Student: The target is a bacterial GAF domain-containing protein.

Target sequence: MTNDEKLNEFLDGVEGDSFREQCESMCGALREWSPHYDWVGFYWLKTDHLTLGAWSGEQATEHTRIPVSEGICGAAIREGKTVIVDDVQKDDRYLACFLSTRAEIVVPIFDKKNRLIGEIDIDSKQAGAFTDEDRQFLEALAKHVGSLKSGKA

Starting minibinder: QYTFEEIFEIMKELLELYEDDEDEEYDRELDELMDEADRNRASGKISKKQYYQILEIYQDWLDLAN

The predicted pose of the binder on its target:
């Protein structure tokens, strides 16, 4: 199955009347499709902070607002590209959200004008959990999400 | 400088004004108040419950601004 076909099938299952509700549905669906995605969230960028939007996981994060100067989430914004950390215990940038987290992937979201507007953040209890297949799918999803937000401007 | 009640009420008013007129001055004021709320939460000047009430207004604004 191609990434485009996988994305279309995934999106067919997304529910919700509002953008926030659709993002909540996406977070839940990602966890159902990939059992090693233990926490999934969207962060929205404004000025110099990332603010938590929709999420899904066993517990809430305490990191509802993250300065772009901090964490793996900030690194993805500063670098403008996907950041994969195979083991957060070996990464000095990691902001400890959950004691059980071993791996993290952060995928930037760009709007139709190629402006950085946010990111998808995923934590896993499995070290090395995120592959190039995960990256490619999540980058395709992030592109779709970015088009939804800017298409309404 | 501001109490919880002042931050909350000013941000609610700014959100309503932004819905009517998307002036960038409102953006700056909302950001400044949210930054103050972050500091007040960190210092214990406002409770977790109060902080989340302020955060919800900011989240609602982010949905409109993008």

Tutor: Every structure and outcome here is computed, and none has been confirmed by experiment.

Student: Would L62V with D63L count as an affinity-maturing change?

Tutor: No, predicted affinity erodes, so the starting design remains the current lead. Val62 keeps the leucine's contacts with target Lys46 and Thr51 and adds Trp44. Leu63 trades a salt bridge to target Arg20 for packing against Phe19, Trp44 and Lys149. Binder Asp27, Tyr52 and Gln59 also lose contacts, so the new packing apparently cannot repay the losses.

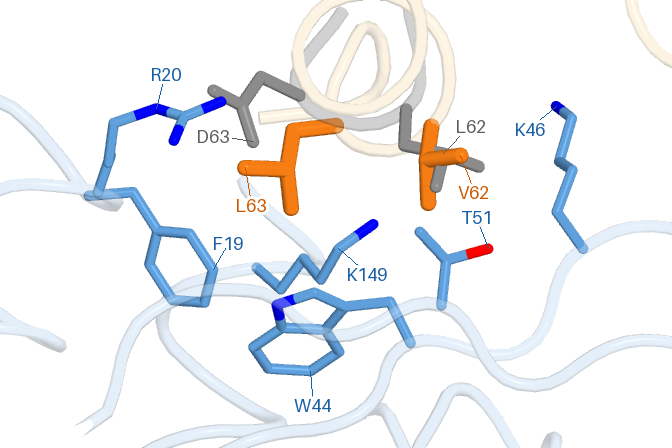
L62V and D63L, with old side chains gray, new ones orange, and target residues including Arg20, Trp44 and Lys46 blue. Dashes in these pictures mark polar contacts in a single prediction; some don't hold up in repeat predictions, and the text doesn't count them.

Student: What would you expect from D60F with W61H?

Tutor: Expect much weaker binding, likely. Asp60 pairs with target Arg20 and Trp61 rests against target Lys46, whereas the mutant has no reliable placement. Either the lost charge or the smaller, more polar ring could be responsible.

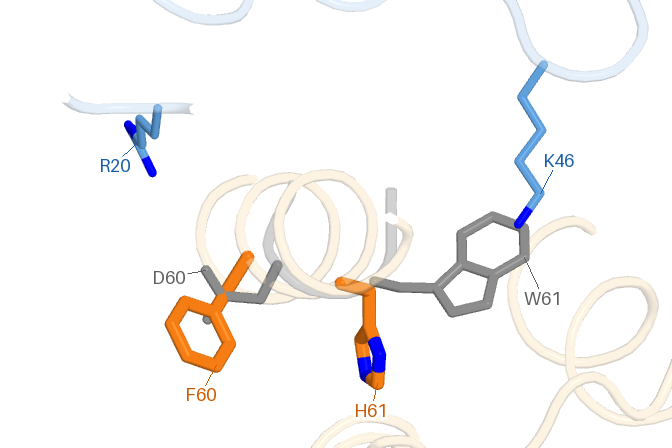
D60F and W61H beside target Arg20 and Lys46.

Student: Briefly, how do I7M and D27E change binding?

Tutor: They boost predicted binding, and this mutant becomes the current lead. The contacts don't explain why: binder position 7 makes no lasting contact either way, and Glu27 only grazes target Lys46, where Asp27 forms a salt bridge.

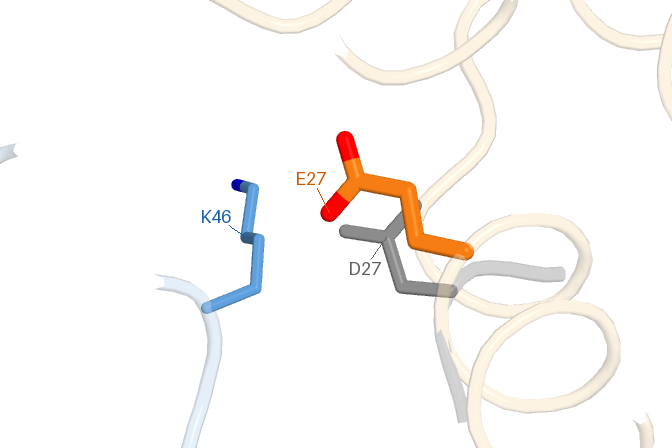
D27E beside target Lys46.

Student: Is M34L with Y58F harmful or helpful to the complex?

Tutor: Very harmful, as modelled. In the current lead, Met34 lies against target Arg65 and Tyr58 against target Thr51, but the mutant finds no convincing fit. Both substitutions look conservative, yet methionine's flexible reach or tyrosine's hydroxyl may matter.

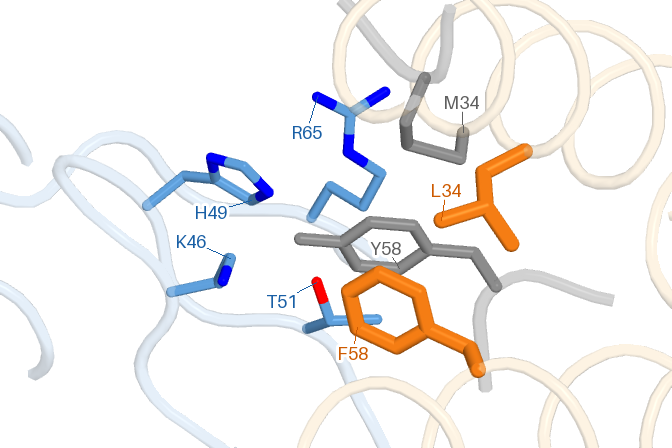
M34L and Y58F with target Lys46, His49, Thr51 and Arg65.

Student: If we make Y58W and D63N, do we lose affinity?

Tutor: Yes, predicted affinity falls sharply, and the binder's position becomes uncertain. Tryptophan may be too bulky where Tyr58 meets target Thr51, and neutral asparagine cannot reproduce Asp63's salt bridge to target Arg20. Their separate effects are unknown.

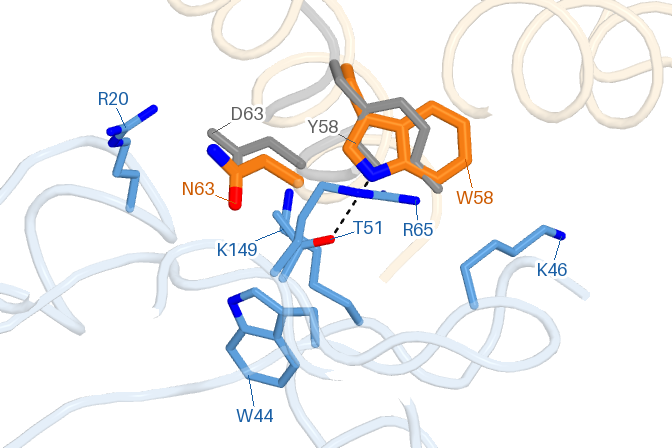
Y58W and D63N with target residues including Arg20 and Thr51.

Student: Would N66F mature affinity?

Tutor: No, predicted affinity stays about flat, and the current lead is retained. The binder's terminal Asn66 leans on target Lys149, while Phe66 also reaches Trp44, Lys46 and Ile117. Binder Glu27 gains a salt bridge to target Lys46, and binder Asp63 a backbone hydrogen bond with target Lys149. More contacts need not make a better design.

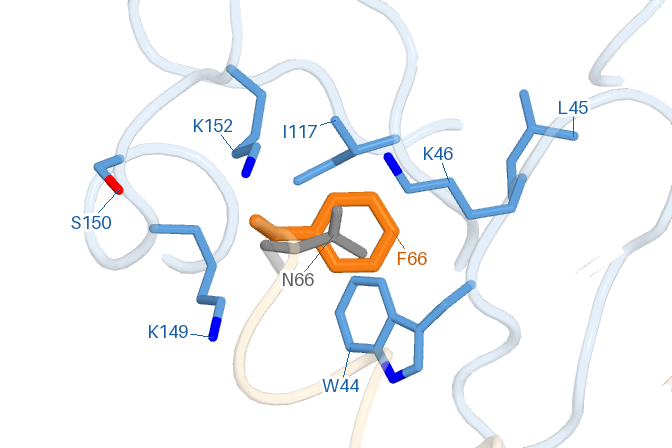
N66F among target Trp44, Lys46, Ile117 and Lys149.

Student: What should I expect from N66S?

Tutor: Expect roughly unchanged binding, so Asn66 stays. Serine gives up the packing against target Lys149 and merely brushes it, along with Lys46, Arg115, Lys152 and Ala153. This end of the binder seems tolerant of both small and large side chains.

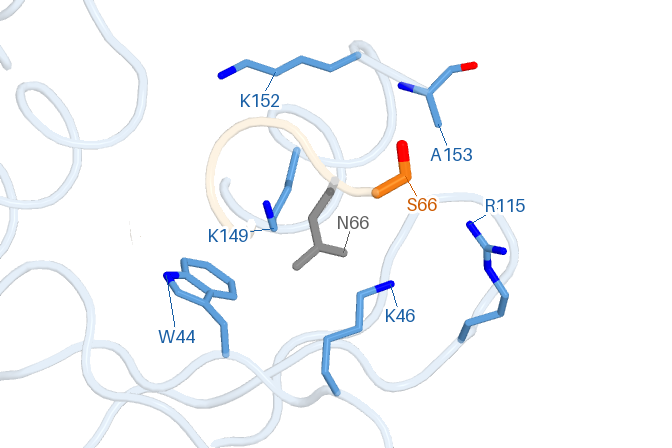
N66S near target Lys46, Arg115, Lys149, Lys152 and Ala153.

Student: What do Y52S and W61E do to binding?

Tutor: They erode it severely in the prediction, leaving no dependable bound arrangement. The substitutions remove the rings that meet target Thr64 and Lys46, respectively. Glutamate could in principle pair with that lysine, but any such attraction seems insufficient to offset the lost packing.

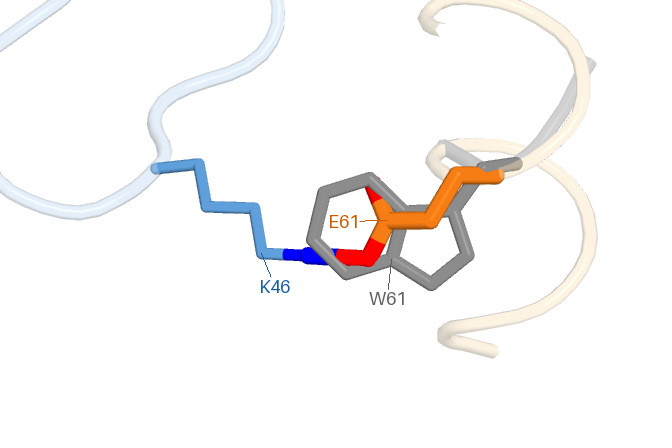
W61E beside target Lys46.

Student: Does Y58S with N66Q help or harm the complex?

Tutor: It is predicted to harm it greatly, and the mutant cannot be placed with confidence. Serine removes the ring lying against target Thr51, while glutamine lengthens the side chain at target Lys149. Since binder position 66 tolerates other substitutions, losing Tyr58 is the likelier cause, though it isn't isolated.

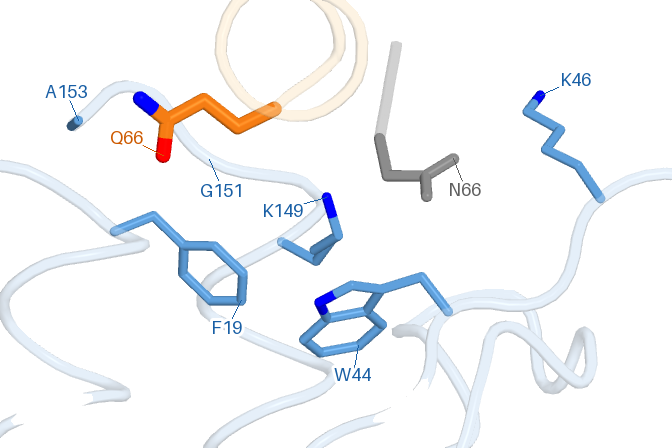
N66Q, with the mutant laid onto the earlier design's pose, near target Trp44, Lys46 and Lys149.

Student: Do we lose affinity with W61F?

Tutor: No, we gain predicted affinity, and this becomes the current lead. Phe61 packs against target Lys46 as tryptophan does, but binder Glu27 and Asp31 now both form salt bridges with that lysine, and Asp31 packs against it too. The smaller ring plausibly covers the lysine's hydrocarbon stem while letting the acids reach its charged tip.

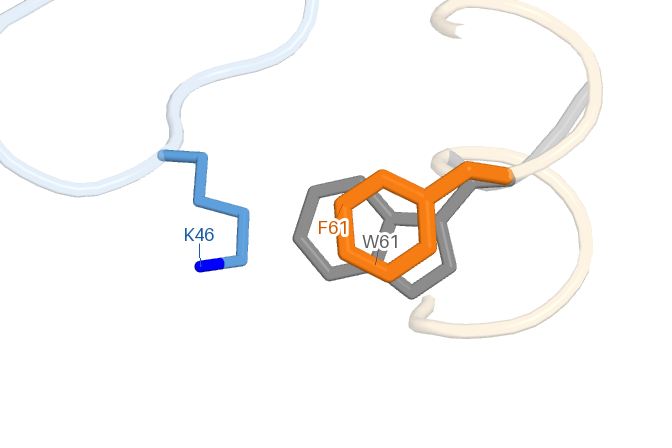
W61F beside target Lys46.

Student: Is Q59N an affinity-maturing substitution?

Tutor: No, it erodes computed affinity. Asn59 keeps glutamine's backbone-mediated hydrogen bonds with target Arg20 and Leu52. However, binder Leu55 loses its packing against target Arg65, even as binder Glu56 gains a salt bridge to Arg20. Perhaps the shorter side chain makes the helix shift to preserve its bonds.

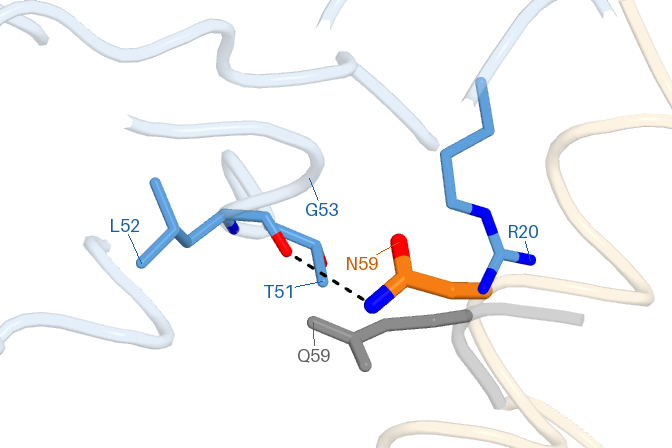
Q59N with target Arg20, Thr51, Leu52 and Gly53.

Student: What would you expect if R41K and N66F were applied together?

Tutor: Expect stronger binding, probably, and both join the current lead. Phe66 extends Asn66's contact with target Lys149 to the hydrophobic Trp44 and Ile117, suitable partners for a ring. Arg41 skims target Glu62 and Thr64, and Lys41 skims only Glu62. N66F alone is neutral in the earlier Trp61 design, so the gain could reflect Lys41, the Phe61 background or the combination.

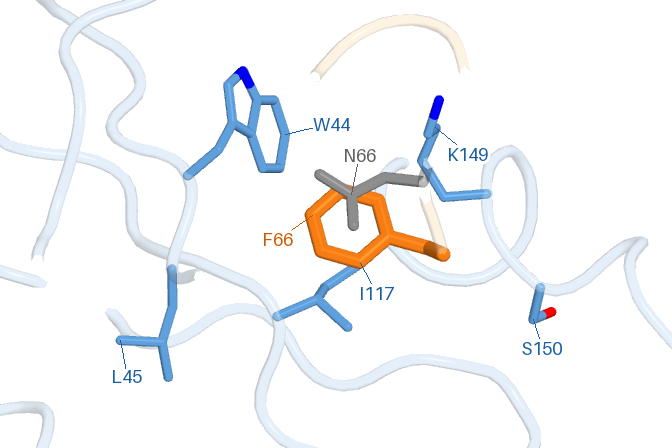
N66F among target Trp44, Ile117 and Lys149.

Student: How do E22D and A65V change binding?

Tutor: They leave predicted binding about as it is, and neither is kept. Either acid at binder position 22 pairs with target Lys152. Ala65 only just reaches that lysine, while Val65 settles against target Lys46, with no evident net benefit.

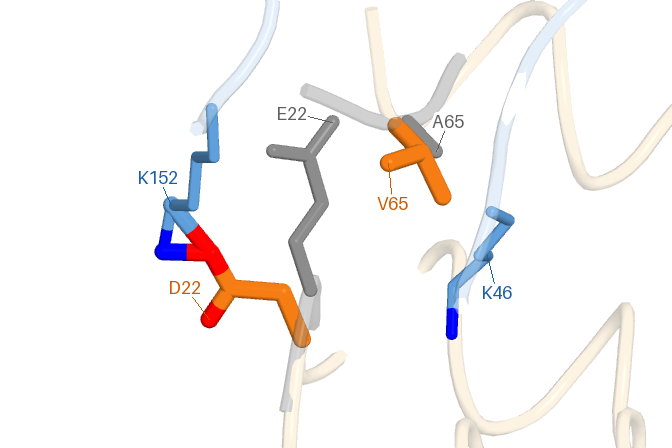
E22D and A65V with target Lys46 and Lys152.

Student: Is Y52T with Q59Y helpful or harmful?

Tutor: Strongly harmful, by prediction. Thr52 loses the tyrosine's contact with target Thr64. Tyr59 replaces glutamine's hydrogen bonds to target Arg20 and Leu52 with packing against Arg20 and Gly53 and a bond to the Ala54 backbone. Binder Glu27 and Asp31 stop packing against target Lys46, although Asp31 gains a hydrogen bond to target Thr47. That suggests the disturbance spreads across the interface.

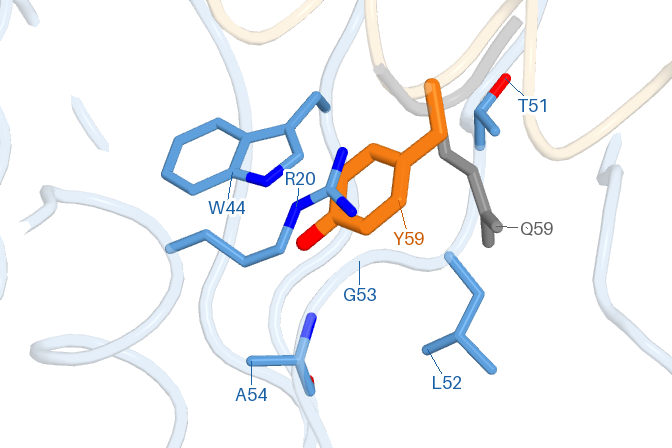
Q59Y with target Arg20, Leu52, Gly53 and Ala54.

Student: If we make L62A and A65S, does affinity drop?

Tutor: Yes, modelled affinity drops steeply, and no trustworthy complex emerges. Leu62 sits against target Lys46 and Thr51, whereas Ala65 hardly meets target Lys152. Truncating the leucine is therefore the more plausible cause, though serine may contribute.

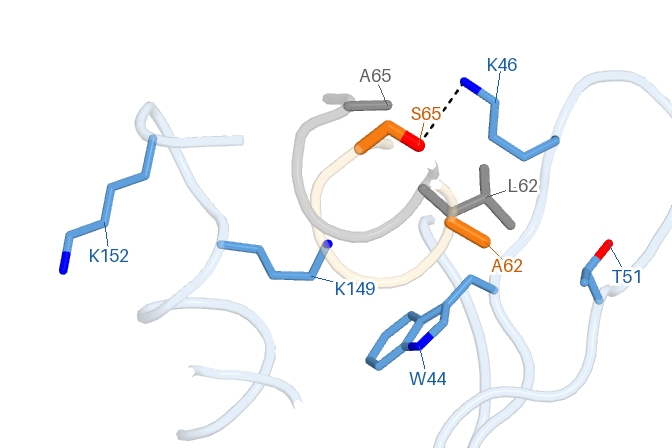
L62A and A65S with target Lys46, Thr51 and Lys152.

Student: Would I10M with E13R be considered affinity-maturing?

Tutor: No, predicted affinity is essentially flat, so the current lead stands. Both positions lie in the binder's first helix and make no consistent target contact before or after, which fits the small effect.

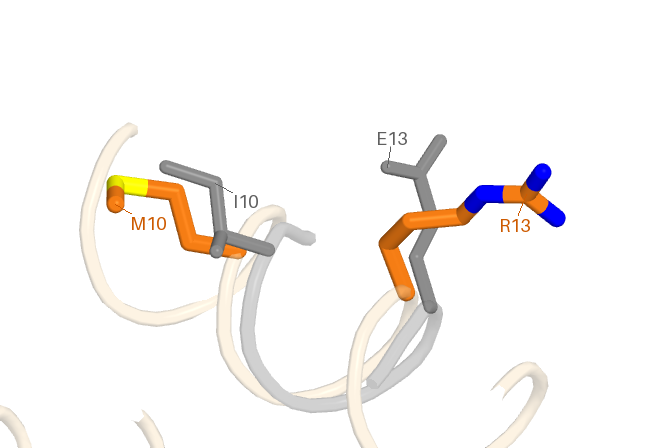
I10M and E13R, with no target residue close enough to be drawn.

Student: Which design is best overall?

Tutor: The one carrying I7M, D27E, R41K, W61F and N66F. It is predicted to bind far better than the start, with a confidently modelled interface.

Final sequence: QYTFEEMFEIMKELLELYEDDEDEEYERELDELMDEADRNKASGKISKKQYYQILEIYQDFLDLAF

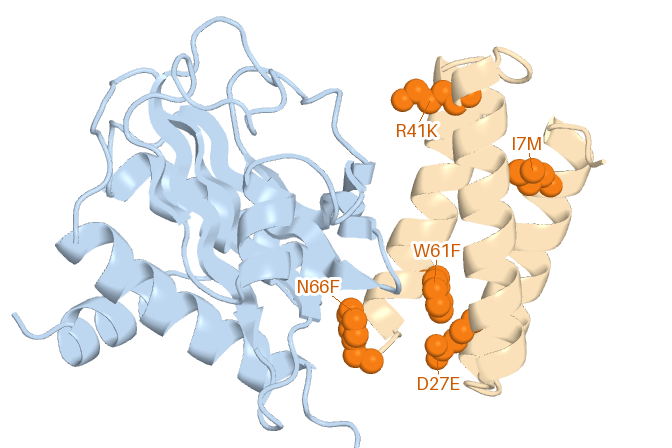
The whole final complex, with the target pale blue, the binder pale orange and side chains that differ from the start as orange spheres.

Student: So what does this target want from a binder?

Tutor: The predictions favor acids and packing side chains around the target's basic residues, supplied mainly by the binder's second and third helices. Target Lys46 takes binder Glu27 and Asp31 as charge partners, with Phe61 and Leu62 alongside. Phenylalanine at 61 is the only substitution that gives a gain on its own. Target Arg20 pairs with binder Asp60 and Asp63 and hydrogen-bonds with Gln59, where glutamine is favored over asparagine. Target Arg65 pairs with binder Asp35 and Asp38, supported by Met34 and Leu55.

The favored design also keeps Tyr52 and Tyr58 against target Thr64 and Thr51, and pairs its Glu22 and Lys48 with target Lys152 and Glu62. Binder position 66 is permissive, with phenylalanine reaching a hydrophobic patch.

The predictions argue against removing the acids facing target Arg20, shrinking binder Leu62 or replacing either interface tyrosine. Each of those warnings comes from paired substitutions, so the cost of any one alone remains uncertain.